Shaping a nanobody against an HPF/RaiA family protein

How does a binder get hold of a row of strands where oily side chains lie beside charged and polar ones? Oily groups favor burial, while polar groups give up their water readily only when offered another partner. That is the problem posed by this site on an HPF/RaiA family ribosome-associated protein from a Gemmatimonadota bacterium. Nothing here comes from the lab: structures and outcomes alike are computed.

Target sequence: MIPTRITAHGCEISSTVRTQAEGLAQRWPRFDPAVMEVSFVFGMEGRDHTSEAIVSRRRRQAVVASGQGPDFRVALDDLDCHMRRILRKDRQKRKDYRNS

Starting nanobody: QVQLQESGGGLVQAGGSLRLSCAKSGRTDGIETMGWFRQAPGKEREFVAAILLNNGITNYADSVKGRFTILRDKGMNTAYLQMNSLEPEDTAVYYCAAKRRPGLGPFGFAFWGQGTQVTVSS

Structure prediction before any mutation:
Amino acid sequence: MIPTRITAHGCEISSTVRTQAEGLAQRWPRFDPAVMEVSFVFGMEGRDHTSEAIVSRRRRQAVVASGQGPDFRVALDDLDCHMRRILRKDRQKRKDYRNS
Amino acid sequence: QVQLQESGGGLVQAGGSLRLSCAKSGRTDGIETMGWFRQAPGKEREFVAAILLNNGITNYADSVKGRFTILRDKGMNTAYLQMNSLEPEDTAVYYCAAKRRPGLGPFGFAFWGQGTQVTVSS
């Protein structure tokens, strides 16, 4: 189980949203086994619901992504999309180093 | 109240470097994140970089990765933006910003400096 911290600022998050966030934290290590911890921050920017994740990694720089939407489920889906794109791009760079 | 004071802006030729500084003062207890934003004329203010003061974890906009470095003072009162390989597209007013929560994304910045002009000539 990857340690997961969840902080909400100026808002409340449902048990469903909490479960969704925890599920993402357990799936992201499939893209990078160096993942050690995930910290989520939920908030509001005007009417937009925001989510943000800091993914701490062993011997690698942390990865940061964010998302937003009309509710926290959409904000988390948006965050997941961005996080997966970052992790895939990082993996591609490592494969390119080995392709010679 | 939190006051942010920028310095270090100016005119530089393309390919050159500048280092911006931002000092915080006043009621700075609980400030966990400092960052930089920029605004070119006629454009929206955009996120540049942020740093968590207690552990030094950073985040950068894609447009500046590899060229800009955000740094912090050991005393945690000052953030710096080292800007290398400057391009004319980096011309903007640069704003220091701060917030009382630990996020590194563009959200939740409550305190802003007055800005410092950076102009990159070709």

Numbering is sequential along each chain, with no antibody scheme. At the start, the binder's CDR3 loop supplies most of the contacts, reaching from the target's His9 across Glu52 and Ile54 to Glu45 and Gln68, while CDR2 meets the target's Val64. Every swap is made in the binder and compared with the reference, the best design so far, which is initially the starting nanobody.

Trial 1. Is there any binding benefit from Asn59→Gly in CDR2? Prediction: none, and it is a large liability. Asn59 rests against the target's Val64, whereas the glycine variant cannot be placed on the target with confidence. Glycine removes the side chain and loosens the backbone, and either effect could undermine this part of the interface. Asn59 stays.

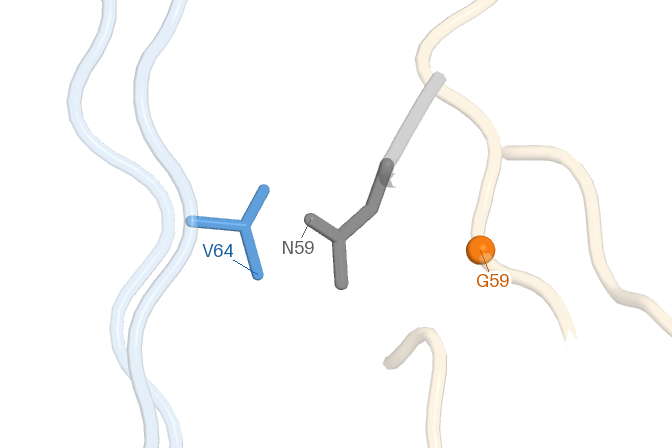
Asn59→Gly beside the target's Val64, with the old side chain in gray, the new one in orange and target residues in blue. Throughout, dashed lines are the polar contacts of just the one model drawn; the discussion ignores those that don't recur across predictions.

Trial 2. Is the Pro106→Tyr variant, altered in CDR3, a stronger or weaker binder than the reference? Prediction: weaker. Pro106 only grazes the target's Ser66, yet with tyrosine no reliable binding arrangement emerges. Proline's ring restricts the backbone, so it may matter more for shaping the loop than for touching the target. The reference is unchanged.

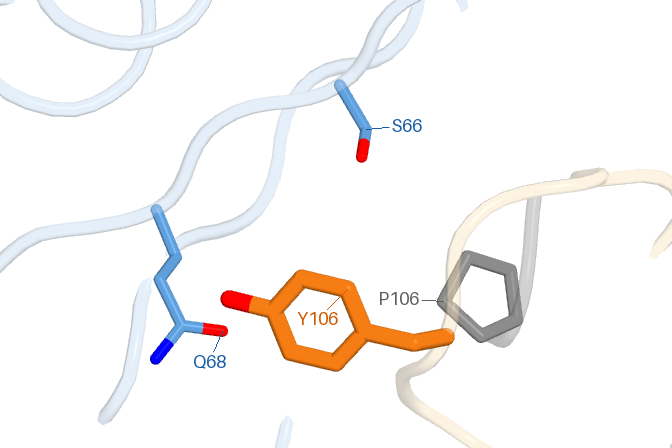
Pro106→Tyr with the target's Ser66 and Gln68.

Trial 3. Keep or toss Gly105→Lys in CDR3? Prediction: toss, as binding worsens greatly. The backbone of Gly105 hydrogen-bonds to the target's Glu52, and the lysine variant has no trustworthy placement. A positive charge near a glutamate looks attractive, but where the backbone already lies this close, there is probably no room for so long a side chain. Gly105 remains.

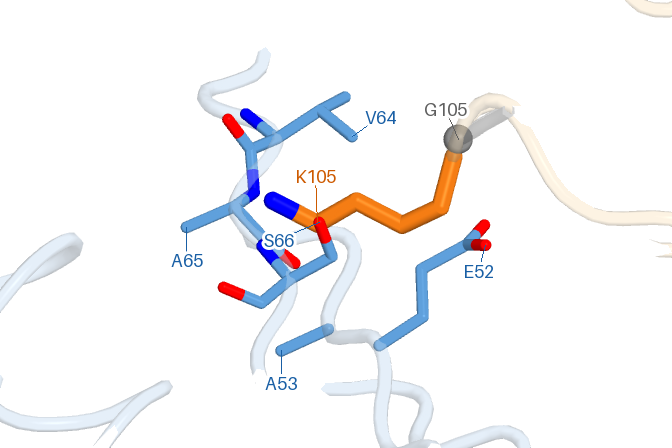
Gly105→Lys, laid onto the earlier design's pose, with the target's Glu52, Val64 and Ser66.

Trial 4. Does Asp29→Ser in CDR1 bring any binding benefit? Prediction: no benefit, no harm. Neither residue makes lasting contact with the target, which probably explains why losing the negative charge matters so little. The reference keeps Asp29.

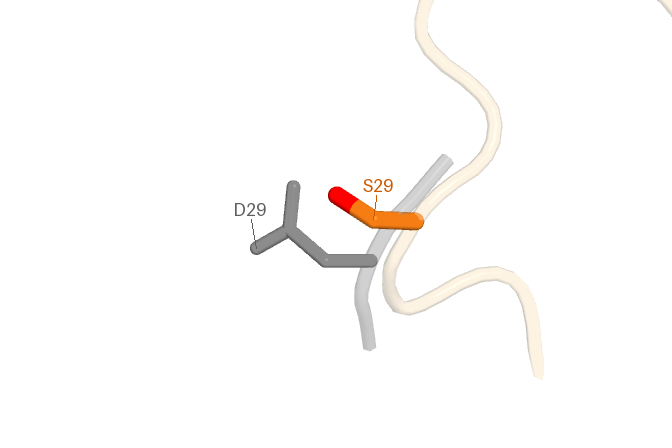
Asp29→Ser, with no target residue close enough to be drawn.

Trial 5. Does Pro102→Phe in CDR3 make a stronger or weaker binder? Prediction: stronger. Pro102 has no consistent contact with the target. Phe102 lies against the target's Val41 and Ile54, and its backbone hydrogen-bonds to the target's His9. The aromatic ring suits those two oily side chains, and replacing proline also frees a backbone NH, so the gain plausibly combines burial with better backbone pairing. This variant becomes the reference.

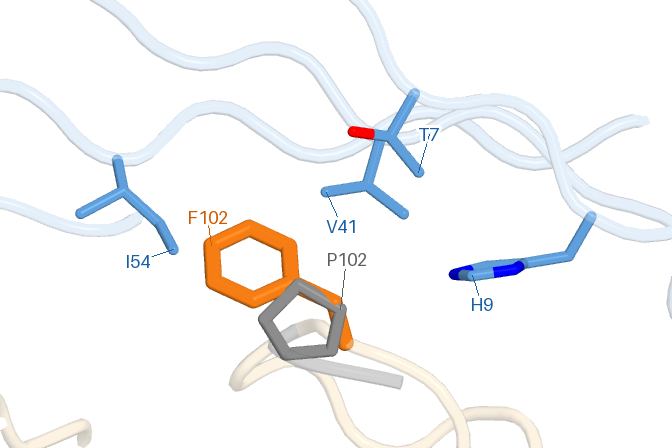
Pro102→Phe with the target's Thr7, His9, Val41 and Ile54.

Trial 6. Is Asn59→Asp one to keep or toss? Prediction: toss, because binding weakens. Aspartate still touches the target's Val64, but the binder shifts. Its Phe107 loses the target's Ser66 and Gln68, and its Gly108 loses a backbone hydrogen bond to the target's Glu45. The two side chains are nearly the same shape, so the likely trouble is a charge beside an oily valine. With glycine also faring poorly, position 59 seems to prefer a side chain that is present but neutral, and Asn59 stays.

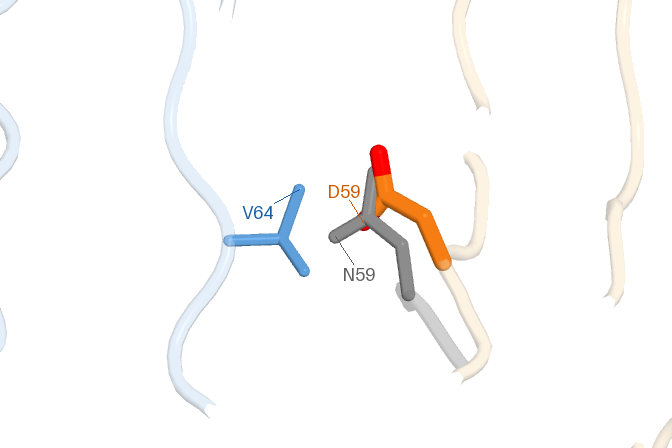
Asn59→Asp beside the target's Val64.

Trial 7. Is there any binding benefit from Gly103→Phe, Leu104→Ile and Phe107→Leu together in CDR3? Prediction: none, and the cost is large. In the reference, Gly103 skims the target's Val41 and Glu52. Leu104 hydrogen-bonds through its backbone to Glu52 and nestles against Ile54 and Val64, while Phe107 covers the target's Glu45, Thr50, Ser66 and Gln68. The variant has no dependable fit. Added bulk, altered branching or the lost ring could each be responsible, and this trial cannot separate them. All three swaps are dropped.

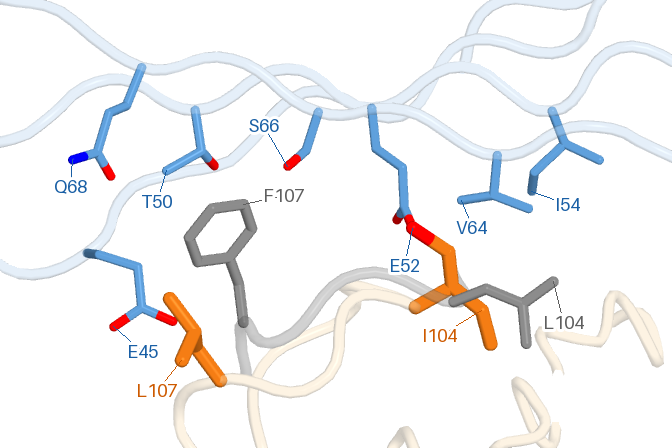
Leu104→Ile and Phe107→Leu with the target's Glu45, Thr50, Glu52, Ile54, Val64, Ser66 and Gln68.

Trial 8. Is the Leu52→Val variant, altered in CDR2, stronger or weaker than the reference? Prediction: much weaker. The binder's Leu52 just brushes the target's Ile54. The shorter valine makes no regular contact, and the binder's Phe107 also loses the target's Ser66. These small losses hardly explain so large a drop, though leucine may help support the neighboring loop. Leu52 is retained.

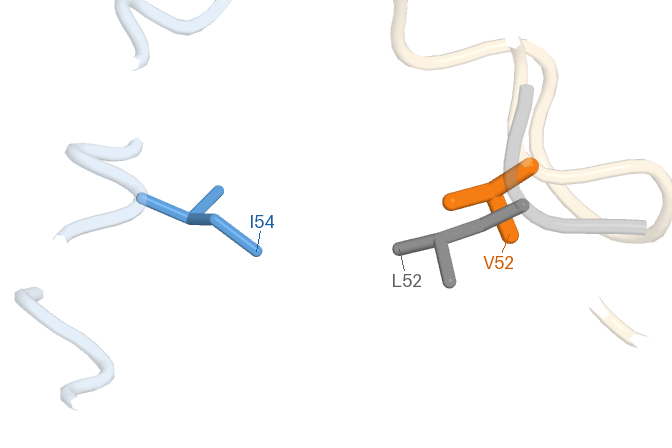
Leu52→Val near the target's Ile54.

Trial 9. Keep or toss Phe107→Arg? Prediction: toss, since binding declines. Of the four target residues under the phenylalanine, arginine retains only Glu45, and it forms no salt bridge there. The binder's Leu104 also loses the target's Val64, and its Gly108 loses the hydrogen bond to Glu45. In this version of the loop, arginine apparently gives up the ring's broad coverage without gaining a polar bond in return. The reference stands.

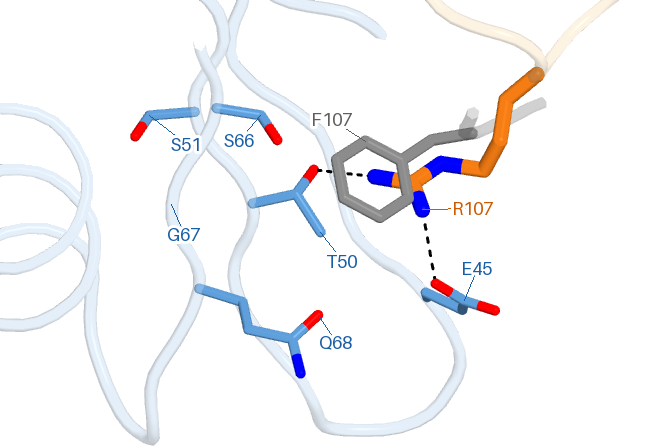
Phe107→Arg with the target's Glu45, Thr50, Ser66 and Gln68.

Trial 10. Does binding gain anything from Leu104→Thr? Prediction: no, it suffers badly. Leucine sits on the target's Ile54 and Val64, whereas the threonine variant settles into no convincing position. Threonine is shorter, more polar and branched right next to the backbone, so it probably fits that oily patch poorly. Leu104 stays.

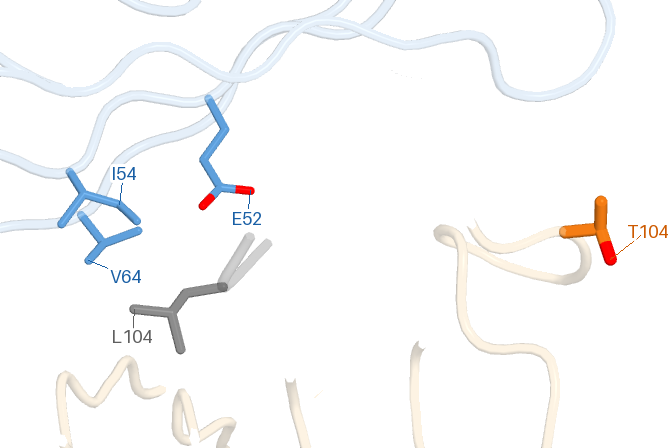
Leu104→Thr, laid onto the earlier design's pose, with the target's Glu52, Ile54 and Val64.

Trial 11. Does Gly105→Ala give a stronger or weaker binder? Prediction: stronger. Alanine preserves the backbone hydrogen bond to the target's Glu52 and adds close contact with the same residue. Set beside the lysine result, this suggests a gap that accepts a methyl group but not a long, charged chain. Alanine may also steady the loop. The new reference carries Phe102 and Ala105.

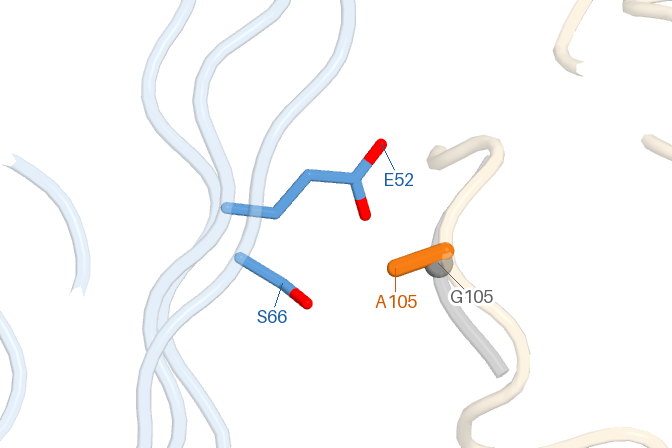
Gly105→Ala with the target's Glu52 and Ser66.

Trial 12. Keep or toss the CDR3 combination of Arg101→His, Phe107→Arg and Gly108→Tyr? Prediction: keep, as binding improves. In the reference, Arg101 touches the target's His9 and forms a salt bridge with its Glu45. His101 keeps only the His9 contact, and Arg107 takes over the bridge. Arg107 also retains the target's Thr50 and hydrogen-bonds to Gln68, though the contact with Ser66 goes. Tyr108 trades glycine's backbone bond to Glu45 for contact with the target's Gly43 and Met44, plus hydrogen bonds to the Met44 backbone and to Thr50. Arg107 alone was a setback in trial 9, so its value seems to depend on its neighbors. Perhaps removing Arg101 frees Glu45 for it, but no single swap can be credited. All three join the reference.

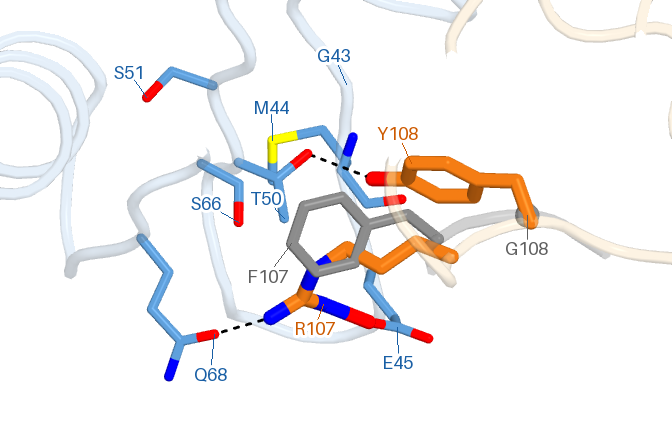
Phe107→Arg and Gly108→Tyr with the target's Gly43, Met44, Glu45, Thr50, Ser66 and Gln68.

Trial 13. Is there a binding benefit in Leu104→Asn? Prediction: none, and the penalty is heavy. Leucine's backbone bond to the target's Glu52 and its contacts with Ile54 and Val64 give way to an uncertain placement. Asparagine is roughly leucine's shape, but its amide needs hydrogen-bond partners that those two oily side chains cannot offer, which may explain the loss. The swap is discarded.

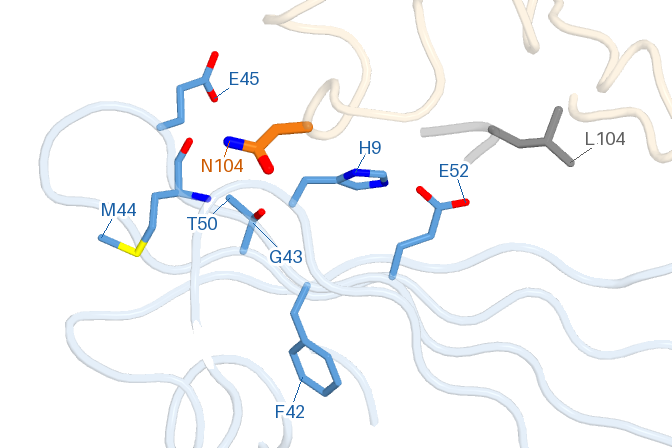
Leu104→Asn, laid onto the earlier design's pose, with target residues including His9, Glu45, Thr50 and Glu52.

Trial 14. Is the variant with Leu104→Ile alone stronger or weaker than the reference? Prediction: far weaker. Isoleucine keeps the backbone bond to the target's Glu52 and the contacts with Ile54 and Val64, and the binder's Ile57 even gains the target's Ala62. The contacts therefore do not explain the result. Together with threonine and asparagine, it suggests that this position needs leucine's particular shape as well as its oiliness. Leu104 remains.

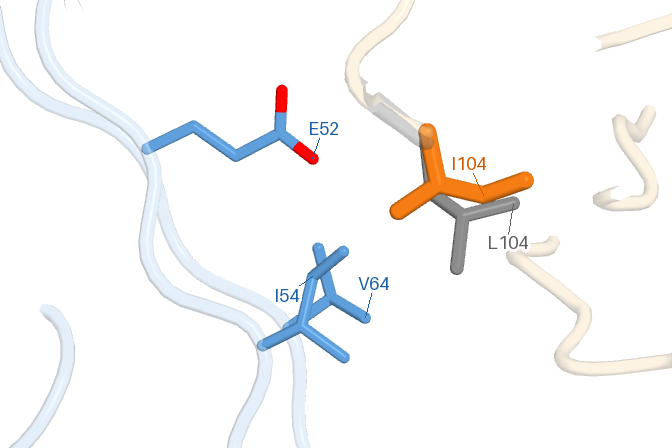
Leu104→Ile with the target's Glu52, Ile54 and Val64.

Trial 15. Should Gly103→Asp be kept or tossed? Prediction: tossed, with binding sharply reduced. Gly103 lightly touches the target's Val41, Glu52 and Ile54, and the aspartate variant finds no credible fit. A side chain here may be crowded, and a negative one would also face a glutamate and two oily residues. The reference keeps its glycine.

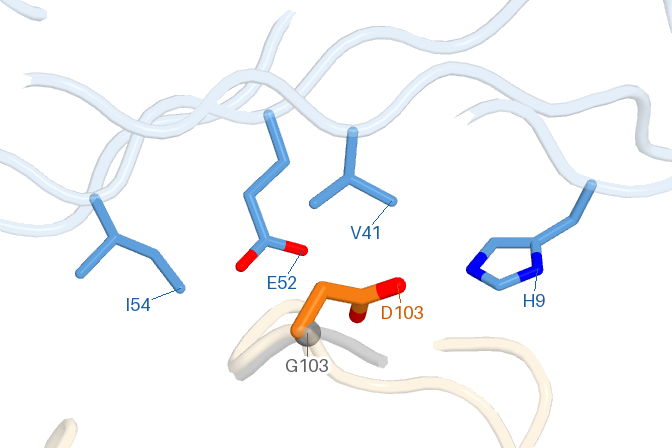
Gly103→Asp, laid onto the earlier design's pose, with the target's His9, Val41, Glu52 and Ile54.

Trial 16. Does His101→Asn offer any binding benefit? Prediction: it neither helps nor hurts. Asparagine rests against the target's His9 just as histidine does, so this contact appears not to require a ring. His101 is carried forward.

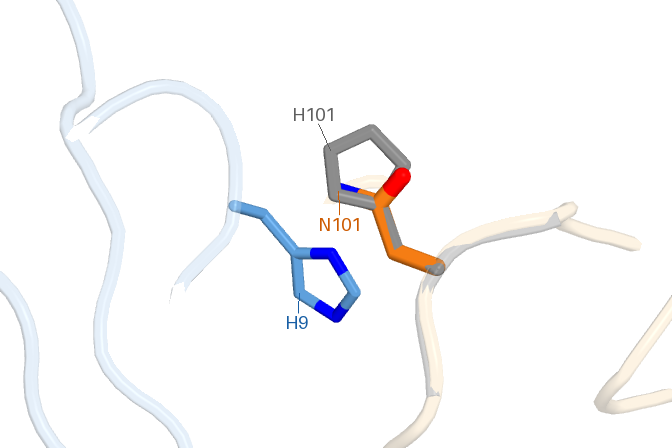
His101→Asn beside the target's His9.

Trial 17. Do Leu52→Thr, Gly103→Thr and Tyr108→Val together make a stronger or weaker binder? Prediction: much weaker. In the reference, Leu52 and Gly103 touch the target lightly, while Tyr108 engages its Gly43, Met44 and Thr50. The variant's position on the target is unresolved. Valine lacks tyrosine's reach and hydroxyl, and single swaps at the other two positions have already proved costly, so any of the three could contribute. None is adopted.

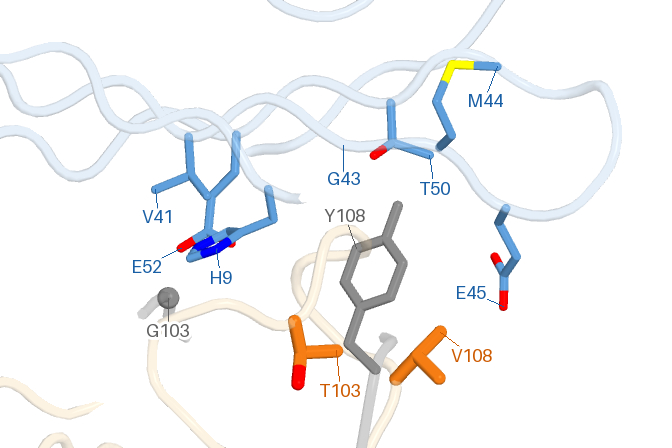
Tyr108→Val and Gly103→Thr, laid onto the earlier design's pose, with target residues including Val41, Gly43, Met44, Thr50 and Glu52.

The best design overall is the one from trial 12, carrying Arg101→His, Pro102→Phe, Gly105→Ala, Phe107→Arg and Gly108→Tyr. It is predicted to bind far better than the starting nanobody, although confidence in its modelled interface is only moderate.

Final nanobody: QVQLQESGGGLVQAGGSLRLSCAKSGRTDGIETMGWFRQAPGKEREFVAAILLNNGITNYADSVKGRFTILRDKGMNTAYLQMNSLEPEDTAVYYCAAKRHFGLAPRYFAFWGQGTQVTVSS

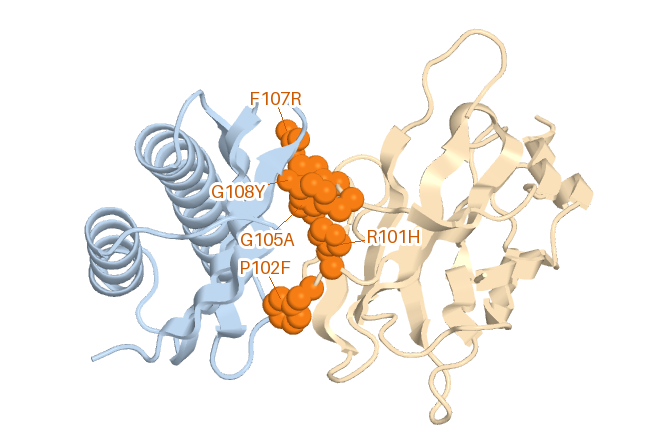
The whole final complex, with the target in pale blue, the binder in pale orange and the side chains that differ from the start as orange spheres.

What, then, does this target want from a binder? The predictions favor a CDR3 that covers the target's Val41, Ile54 and Val64 with well-fitted oily side chains: an aromatic ring at 102 and specifically leucine at 104. They favor backbone hydrogen bonds from the binder's 102 to the target's His9, and from 104 and 105 to its Glu52, with glycine at 103, alanine at 105 and proline at 106. Toward the target's Met44, Glu45, Thr50 and Gln68, they favor the salt bridge and hydrogen bonds of Arg107 and Tyr108, introduced as a set with His101, for which asparagine serves about as well. In CDR2, they favor keeping Leu52 and the neutral Asn59.

The predictions argue against polar or differently branched replacements for the binder's Leu104, a long charged chain at 105, a negative charge at 59 or 103, trimming 52 or 59, and installing Arg107 without regard to its neighbors.